# A nanobody against a dTTP/UTP pyrophosphatase

A surface that mixes hydrocarbon with charge sets a binder two tasks: to cover the nonpolar side chains closely, and to give the polar ones partners in place of the water they lose. This site on the dTTP/UTP pyrophosphatase of Acetobacteraceae is such a surface, with proline, leucine and isoleucine lying among acids, bases and amides. No binding measurements enter this account, and every structure and effect is a prediction.

Target sequence: MHHSSFLLENSDFPITLASASPRRLQLLEQIGINPEKIVHPRINETPQKKELPRQYVQRLAQEKLSAGRELSLESPMILAADTVAAAGRRILNKTKDVKIAEKQLRLLSGRRHRVYTAVILYNAKTQRISSRLVCTIVHFSRLTDKQLFSYLETDEWKDKAGSYAIQGYAASFIKSINGSYSNVVGLPLFETAQLIRGQGLIP

Starting nanobody: QWQLVESGGGLVQAGGSLRLSCTASGFTVSDFFMGWYRQTAGNEREWVAFITRSGKTLYADSVKGRFTISRDNAKNTVYLQMNSLKPEDTAVYYCAAWNFLEGLESWGQGTPVTVSS

Folding the sequences together gives this model.
Amino acid sequence: MHHSSFLLENSDFPITLASASPRRLQLLEQIGINPEKIVHPRINETPQKKELPRQYVQRLAQEKLSAGRELSLESPMILAADTVAAAGRRILNKTKDVKIAEKQLRLLSGRRHRVYTAVILYNAKTQRISSRLVCTIVHFSRLTDKQLFSYLETDEWKDKAGSYAIQGYAASFIKSINGSYSNVVGLPLFETAQLIRGQGLIP
Amino acid sequence: QWQLVESGGGLVQAGGSLRLSCTASGFTVSDFFMGWYRQTAGNEREWVAFITRSGKTLYADSVKGRFTISRDNAKNTVYLQMNSLKPEDTAVYYCAAWNFLEGLESWGQGTPVTVSS
């Protein structure tokens, strides 16, 4: 018995994913959405002067959409997204540097922070853009030095926004979330499905 | 201990073929999203191919029609058959596995491929 029988079996969706993120591909497949094509738009991700995290993520998603359209001119639909973790105005970029990761985790310790994703769907037939900006609040417990150091000895934090992965060991530091779990992982599936459902492609 | 070990890389002339292998231990490849990435010096890793848990395959435009990803569940191994190789295919090729529900991500050590003109 195949679970995919409920999710439009044996058809690729007429959607190009403008992202090389395996997490986003995996998340889409969790809800039965198999993009027919993937392109990797390369854009300048430098924050602009005084740009707020929510403005930044919206701009990057739009720029990824625009670059993705140029890379796939014949695609009937293009899905683009960008995700950031932020503490107030401070964007917490992914890093492989343990000293930067320590600073980020100390900033998150005992506090709430926000994960923003902008998701944009372009329909080439109608020339309409549909989008969602999703914010999820994540509340960390206060980390002792021992907890912090032990976590940094793992590889889990490397190349993750905010230097943590919610589905791993860091779950033990997270007191609560308010919003979308899949958003914290990398793509808000409820809102993404709503955008795609608005195109009549899924029930 | 969860491991991915790549093999099959080497030197090949343009137009030639190579088959890369990625053998997993500690987990079953059919339970994971499996993929191949490649990296040239000074650049980020770029995806090459994915195979889903159900066996559906996706390819980067630069390799579509030349490369084939496949899976042998009995050997717990994922393959990348690379045909009609070009000098721009020269890179270190990495096998990777993801299981979102268990929060797992694993990478192999990489296998170098050099395509001479």

Numbering runs sequentially along each chain and follows no antibody scheme. Each mutant is made from and compared with the parent, the best design so far.

1. W98Y, in the binder's CDR3, makes binding less likely, by the model. The parent's tryptophan rests against P22 in a target helix. Tyrosine offers the proline a smaller aromatic face, which may matter in this parent, but the mutant cannot be placed reliably enough to check. The starting design remains the parent.

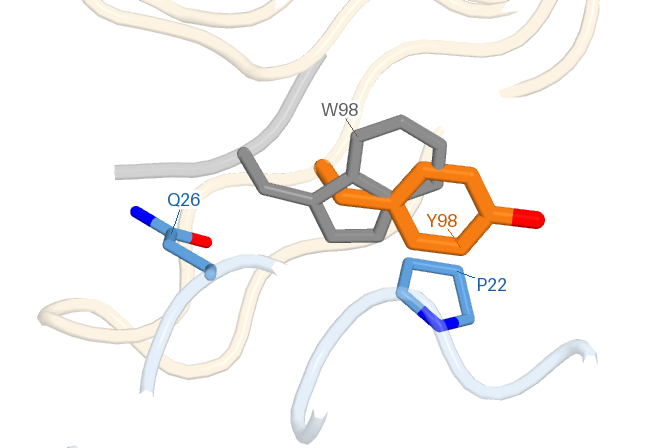
W98Y beside target P22 and Q26, with the old side chain gray, the new one orange and target residues blue, as in all close-ups. These views use one predicted model apiece and draw its polar contacts as dashes; the text counts only contacts that most of the models share.

2. T52N, in CDR2, leaves the predicted likelihood of binding about the same. Threonine only grazes target E29, whereas asparagine lies against it and hydrogen-bonds to target N34. The added bond may merely repay the cost of stripping water from the amide. T52 is retained.

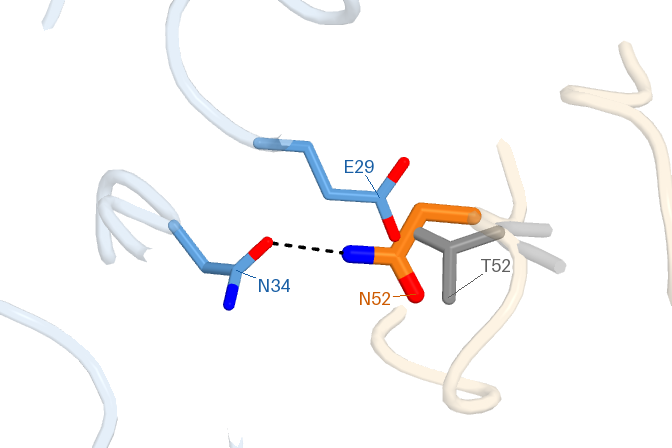
T52N with target E29 and N34.

3. With F50Y, also in CDR2, the model finds binding about as likely as before. Either ring covers the nonpolar patch formed by target P22, L25 and I38. The hydroxyl appears to be tolerated without adding anything here, and the parent is unchanged.

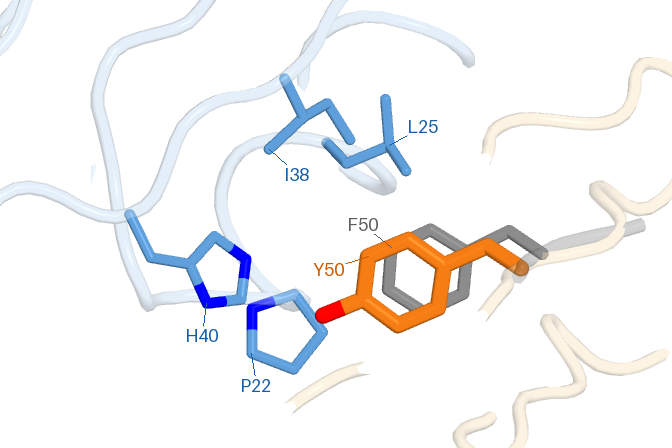
F50Y with target P22, L25, I38 and H40.

4. The CDR3 mutant N99Y is less likely to bind, by the model. Asparagine makes only glancing contact with target Q26, and the mutant has no dependable docked structure, so contacts do not explain the loss. The larger residue might disturb the loop itself. N99 stays.

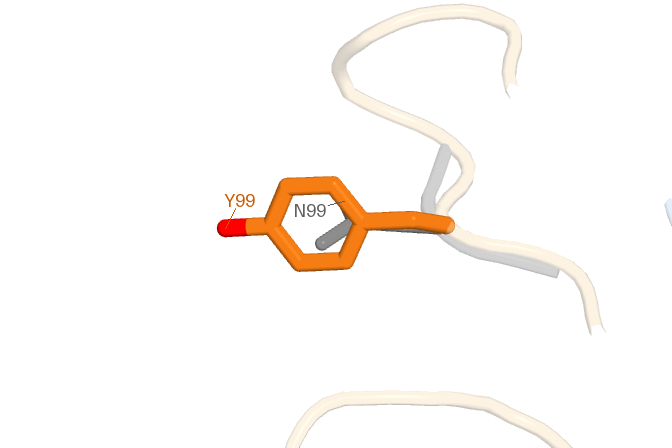
N99Y, with no target residue near enough to be drawn.

5. Combining K56D in CDR2 with W98F in CDR3 makes predicted binding much less likely. In the parent, the lysine lies against target N34 and the tryptophan against target P22; where their replacements sit is uncertain. One mutation reverses a charge and the other shrinks a ring, and this mutant alone cannot separate their effects. Neither is kept.

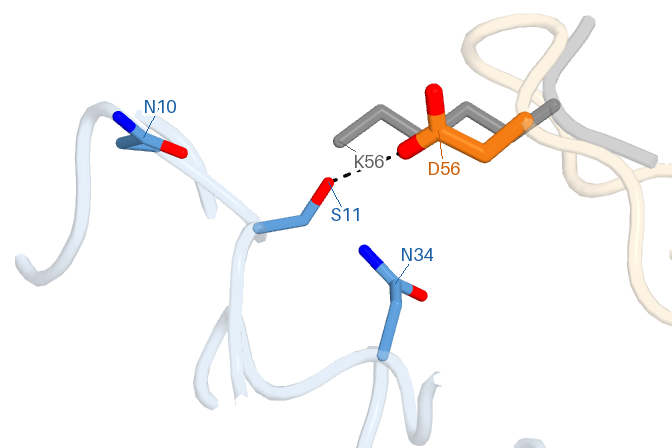
K56D with target N10, S11 and N34.

6. K56D by itself is also much less likely to bind, by the model, so W98F is not needed for a large loss. Again no reliable complex emerges. Aspartate is short and negative, and plausibly loses the lysine's reach toward target N34 while presenting an unsuitable charge. The parent keeps K56.

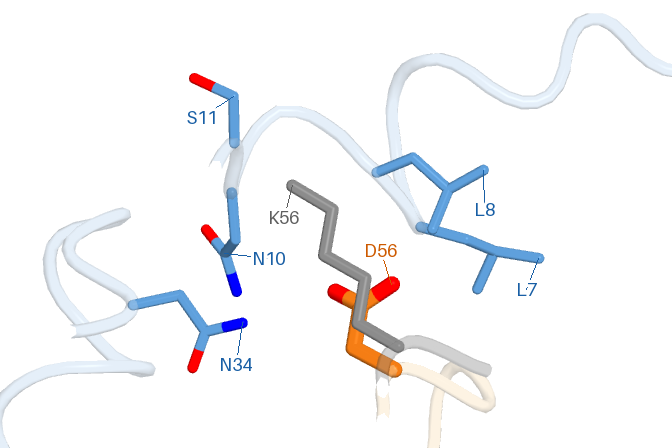
K56D with target L7, L8, N10, S11 and N34.

7. F33L, in CDR1, gives a mutant that the model finds much more likely to bind. Phenylalanine lies against the polar target residues Q26 and E29. Leucine keeps Q26 but trades E29 for P22 and L25, and elsewhere the backbone of binder F100 gains a hydrogen bond to target Q167. The smaller, branched side chain seems to fit the nonpolar face of the helix better than a flat ring does. This mutant becomes the parent.

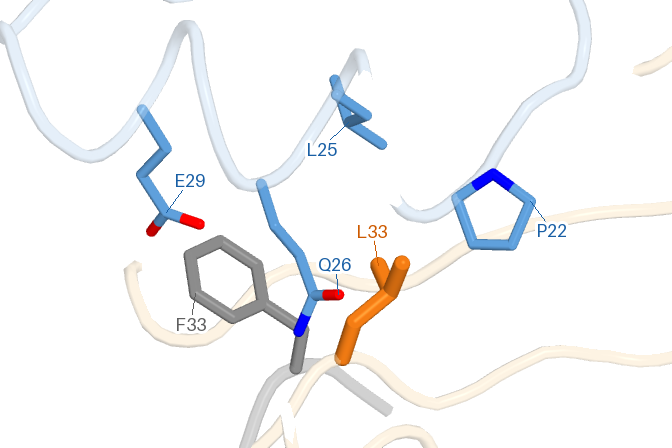
F33L with target P22, L25, Q26 and E29.

8. L33P, at the same position, sharply lowers the modelled likelihood of binding. Leucine spans target P22, L25 and Q26, while the proline mutant cannot be docked with confidence. Proline is nonpolar too, but it is shorter, lacks an amide hydrogen and constrains the backbone, so it may spoil both the packing and the shape of CDR1. L33 is retained.

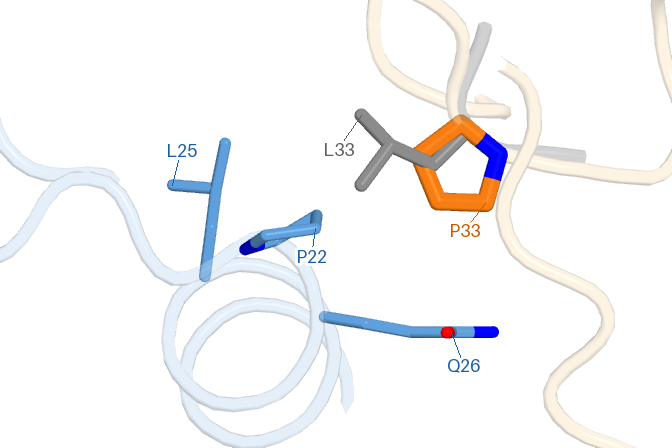
L33P with target P22, L25 and Q26.

9. F50Y and W98Y, made together on the L33 parent, render binding much more likely, by the model. Y50 keeps target L25 and I38 but gives up P22. Y98, like the tryptophan in this parent, covers target P22 and makes a backbone hydrogen bond to Q26. The gains lie elsewhere: binder W47 meets target H40, while binder R53 forms a salt bridge, and S54 a hydrogen bond, with target E29. The pair may let CDR2 settle more favorably. In the starting design F50Y alone is neutral and W98Y harmful, so the benefit seems to depend on their pairing, on L33, or on both. Neither earns sole credit, and both pass into the new parent.

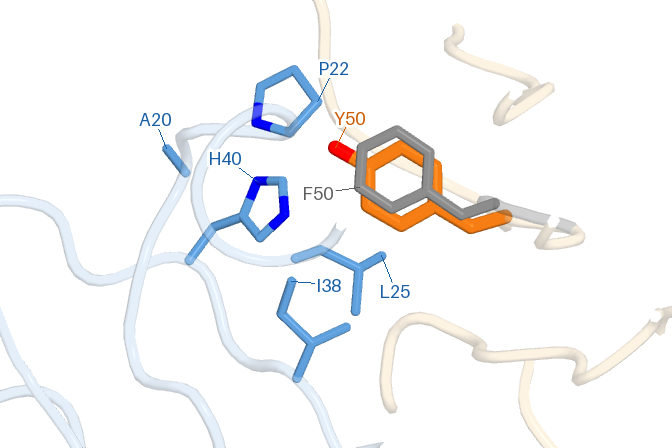
F50Y with target A20, P22, L25, I38 and H40.

10. The mutant carrying L33H in CDR1 and S54K in CDR2 is predicted to be far less likely to bind. In the parent, leucine covers target P22, L25 and Q26, and serine hydrogen-bonds to target E29; the new contacts cannot be assigned reliably. A polar ring may suit the nonpolar patch poorly, and lysine may be too long to copy the serine's bond, but either could be responsible. Both are discarded.

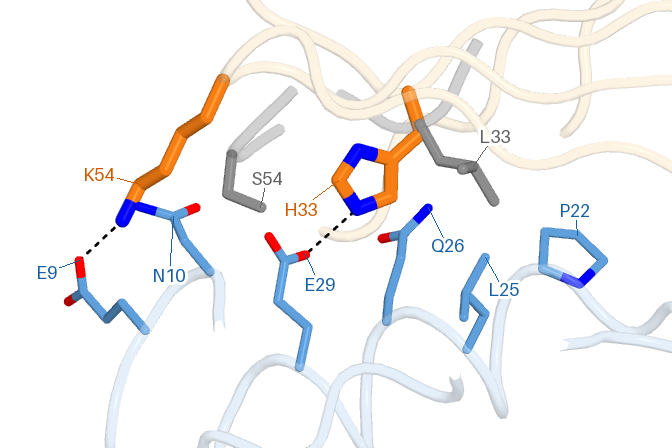
L33H and S54K with target E9, N10, P22, L25, Q26 and E29.

11. After G103E, in CDR3, binding is less likely, by the model. Glycine makes a backbone hydrogen bond to target K160. Glutamate instead lies against target K160 and R23, forming a salt bridge with the latter, and binder E44 gains another with target R42. However, binder R53 loses its bridge to target E29, and binder F100 and L104 part from target V185 and E156, respectively. The new ion pairs apparently fail to repay these losses, and glycine stays.

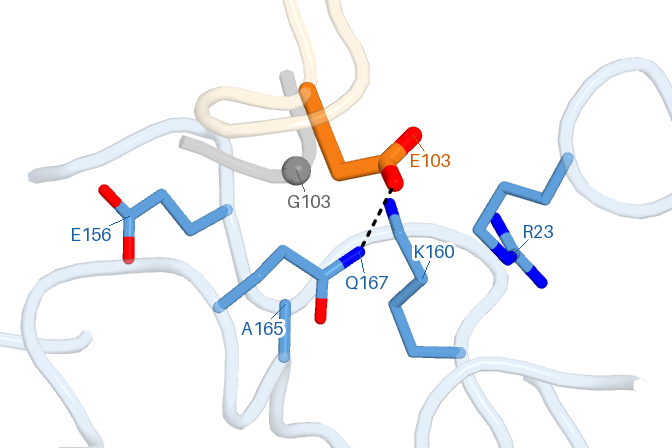
G103E with target R23, E156, K160, A165 and Q167.

12. S54R, in CDR2, makes no appreciable difference to the predicted chance of binding. Serine's hydrogen bond to target E29 gives way to one from arginine to target N34, and binder L104 gains contact with target D155. This looks like an even exchange, and the parent stands. That a long cation fits here hints, without proving it, that L33H is the greater liability in mutant 10.

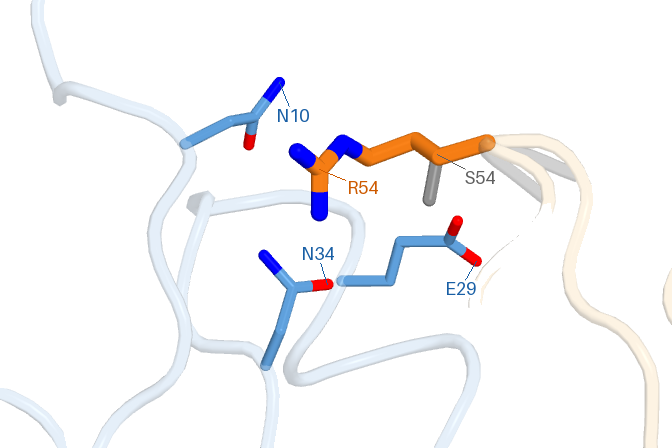
S54R with target N10, E29 and N34.

13. L33F in CDR1 and Y98F in CDR3 together leave the nanobody much less likely to bind, by the model. F33 touches target L25 and Q26 but not P22. F98 also loses P22, along with the backbone hydrogen bond to Q26, which it now only brushes. The binder shifts: its Y50 picks up P22, but G103 loses its bond to target K160 and L104 leaves target E156. The restored bulk at 33 is suspect, given mutant 7, though the missing hydroxyl at 98 may contribute. The parent is kept.

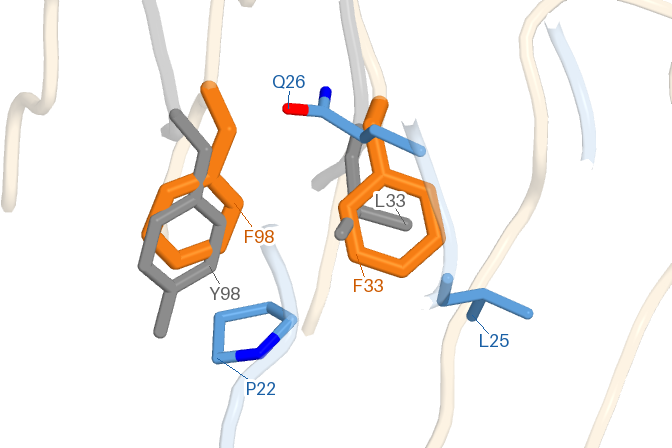
L33F and Y98F with target P22, L25 and Q26.

14. For the CDR2 pair Y50F and K56D, the model makes binding far less likely. F50 holds target L25 and I38 and adds P22. The parent's K56 lies against target N34 and forms a salt bridge with target D12, whereas D56 scarcely reaches N34 and would be expected to repel D12. Binder W47 also loses target H40, and binder R53 and S54 lose their bonds to target E29. Mutant 6 points toward K56D, but these three contacts are the ones gained in mutant 9, so Y50F may share the blame. Neither is adopted.

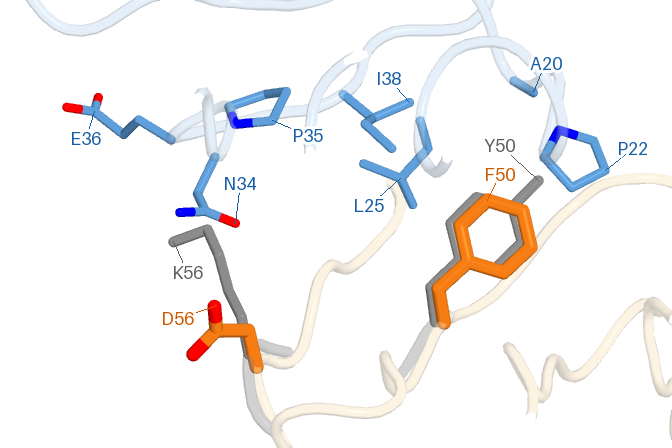
Y50F and K56D with target A20, P22, L25, N34, P35, E36 and I38.

15. Y50H with T52G, again in CDR2, greatly reduces the predicted likelihood of binding. Histidine keeps target L25 but loses I38, and glycine cannot supply the hydrogen bond that threonine makes to target E29 in this parent. Binder R53 loses its bridge to E29 and binder L33 leaves target Q26, although binder L104 gains target D155. Nonpolar cover and polar pairing both seem to suffer, in shares that cannot be separated. The parent is unchanged.

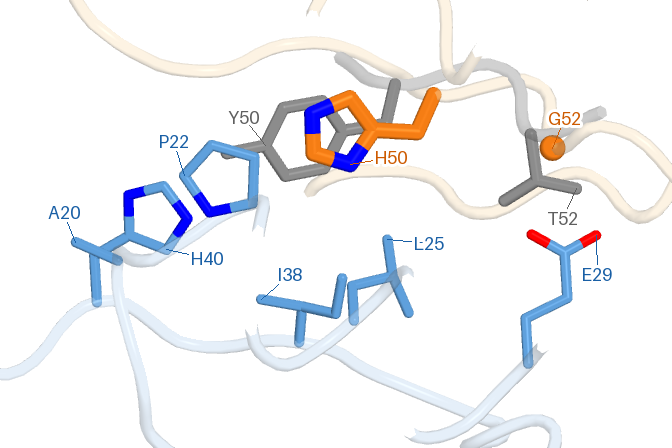
Y50H and T52G with target A20, P22, L25, E29, I38 and H40.

The best design overall is mutant 9, which carries F33L, F50Y and W98Y. By the model it is much more likely to bind than the starting nanobody, and its interface is predicted with confidence.

Final sequence: QWQLVESGGGLVQAGGSLRLSCTASGFTVSDFLMGWYRQTAGNEREWVAYITRSGKTLYADSVKGRFTISRDNAKNTVYLQMNSLKPEDTAVYYCAAYNFLEGLESWGQGTPVTVSS

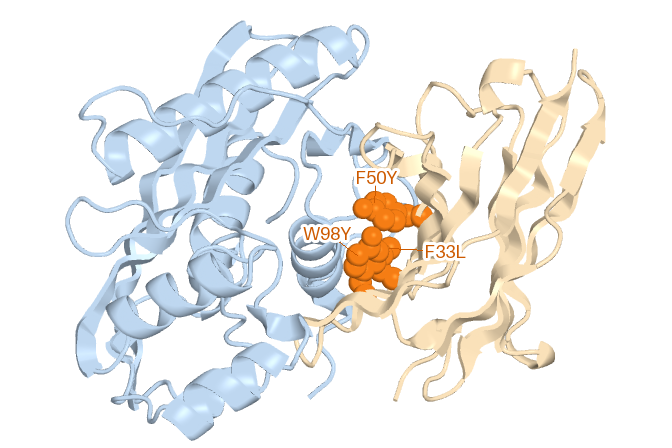
The whole final complex, with the target pale blue, the binder pale orange and the side chains that differ from the start as orange spheres.

The predictions favor a binder that fits closely over target P22, L25 and I38. Leucine is the preferred residue among those tried at binder position 33, together with tyrosines at 50 and 98, whose benefit is seen only as a pair alongside that leucine. Binder W47 and L58 extend this cover, while F100 reaches target L27 and V185.

Around that core, the predictions favor complementary polar groups: binder T52, R53 and S54 around target E29, K56 opposite target D12, and D61 opposite target K37. Position 54 also accepts arginine, while at 103 glycine, with its backbone bond to target K160, is preferred to glutamate. They argue against aspartate at 56, proline or phenylalanine at 33 and, at least in the starting design, tyrosine at 99. Histidine at 33 or 50, glycine at 52 and phenylalanine at 98 are suspect, though each is seen only in a double mutant. At this site, an added hydrogen bond or salt bridge is not enough by itself to make predicted binding more likely.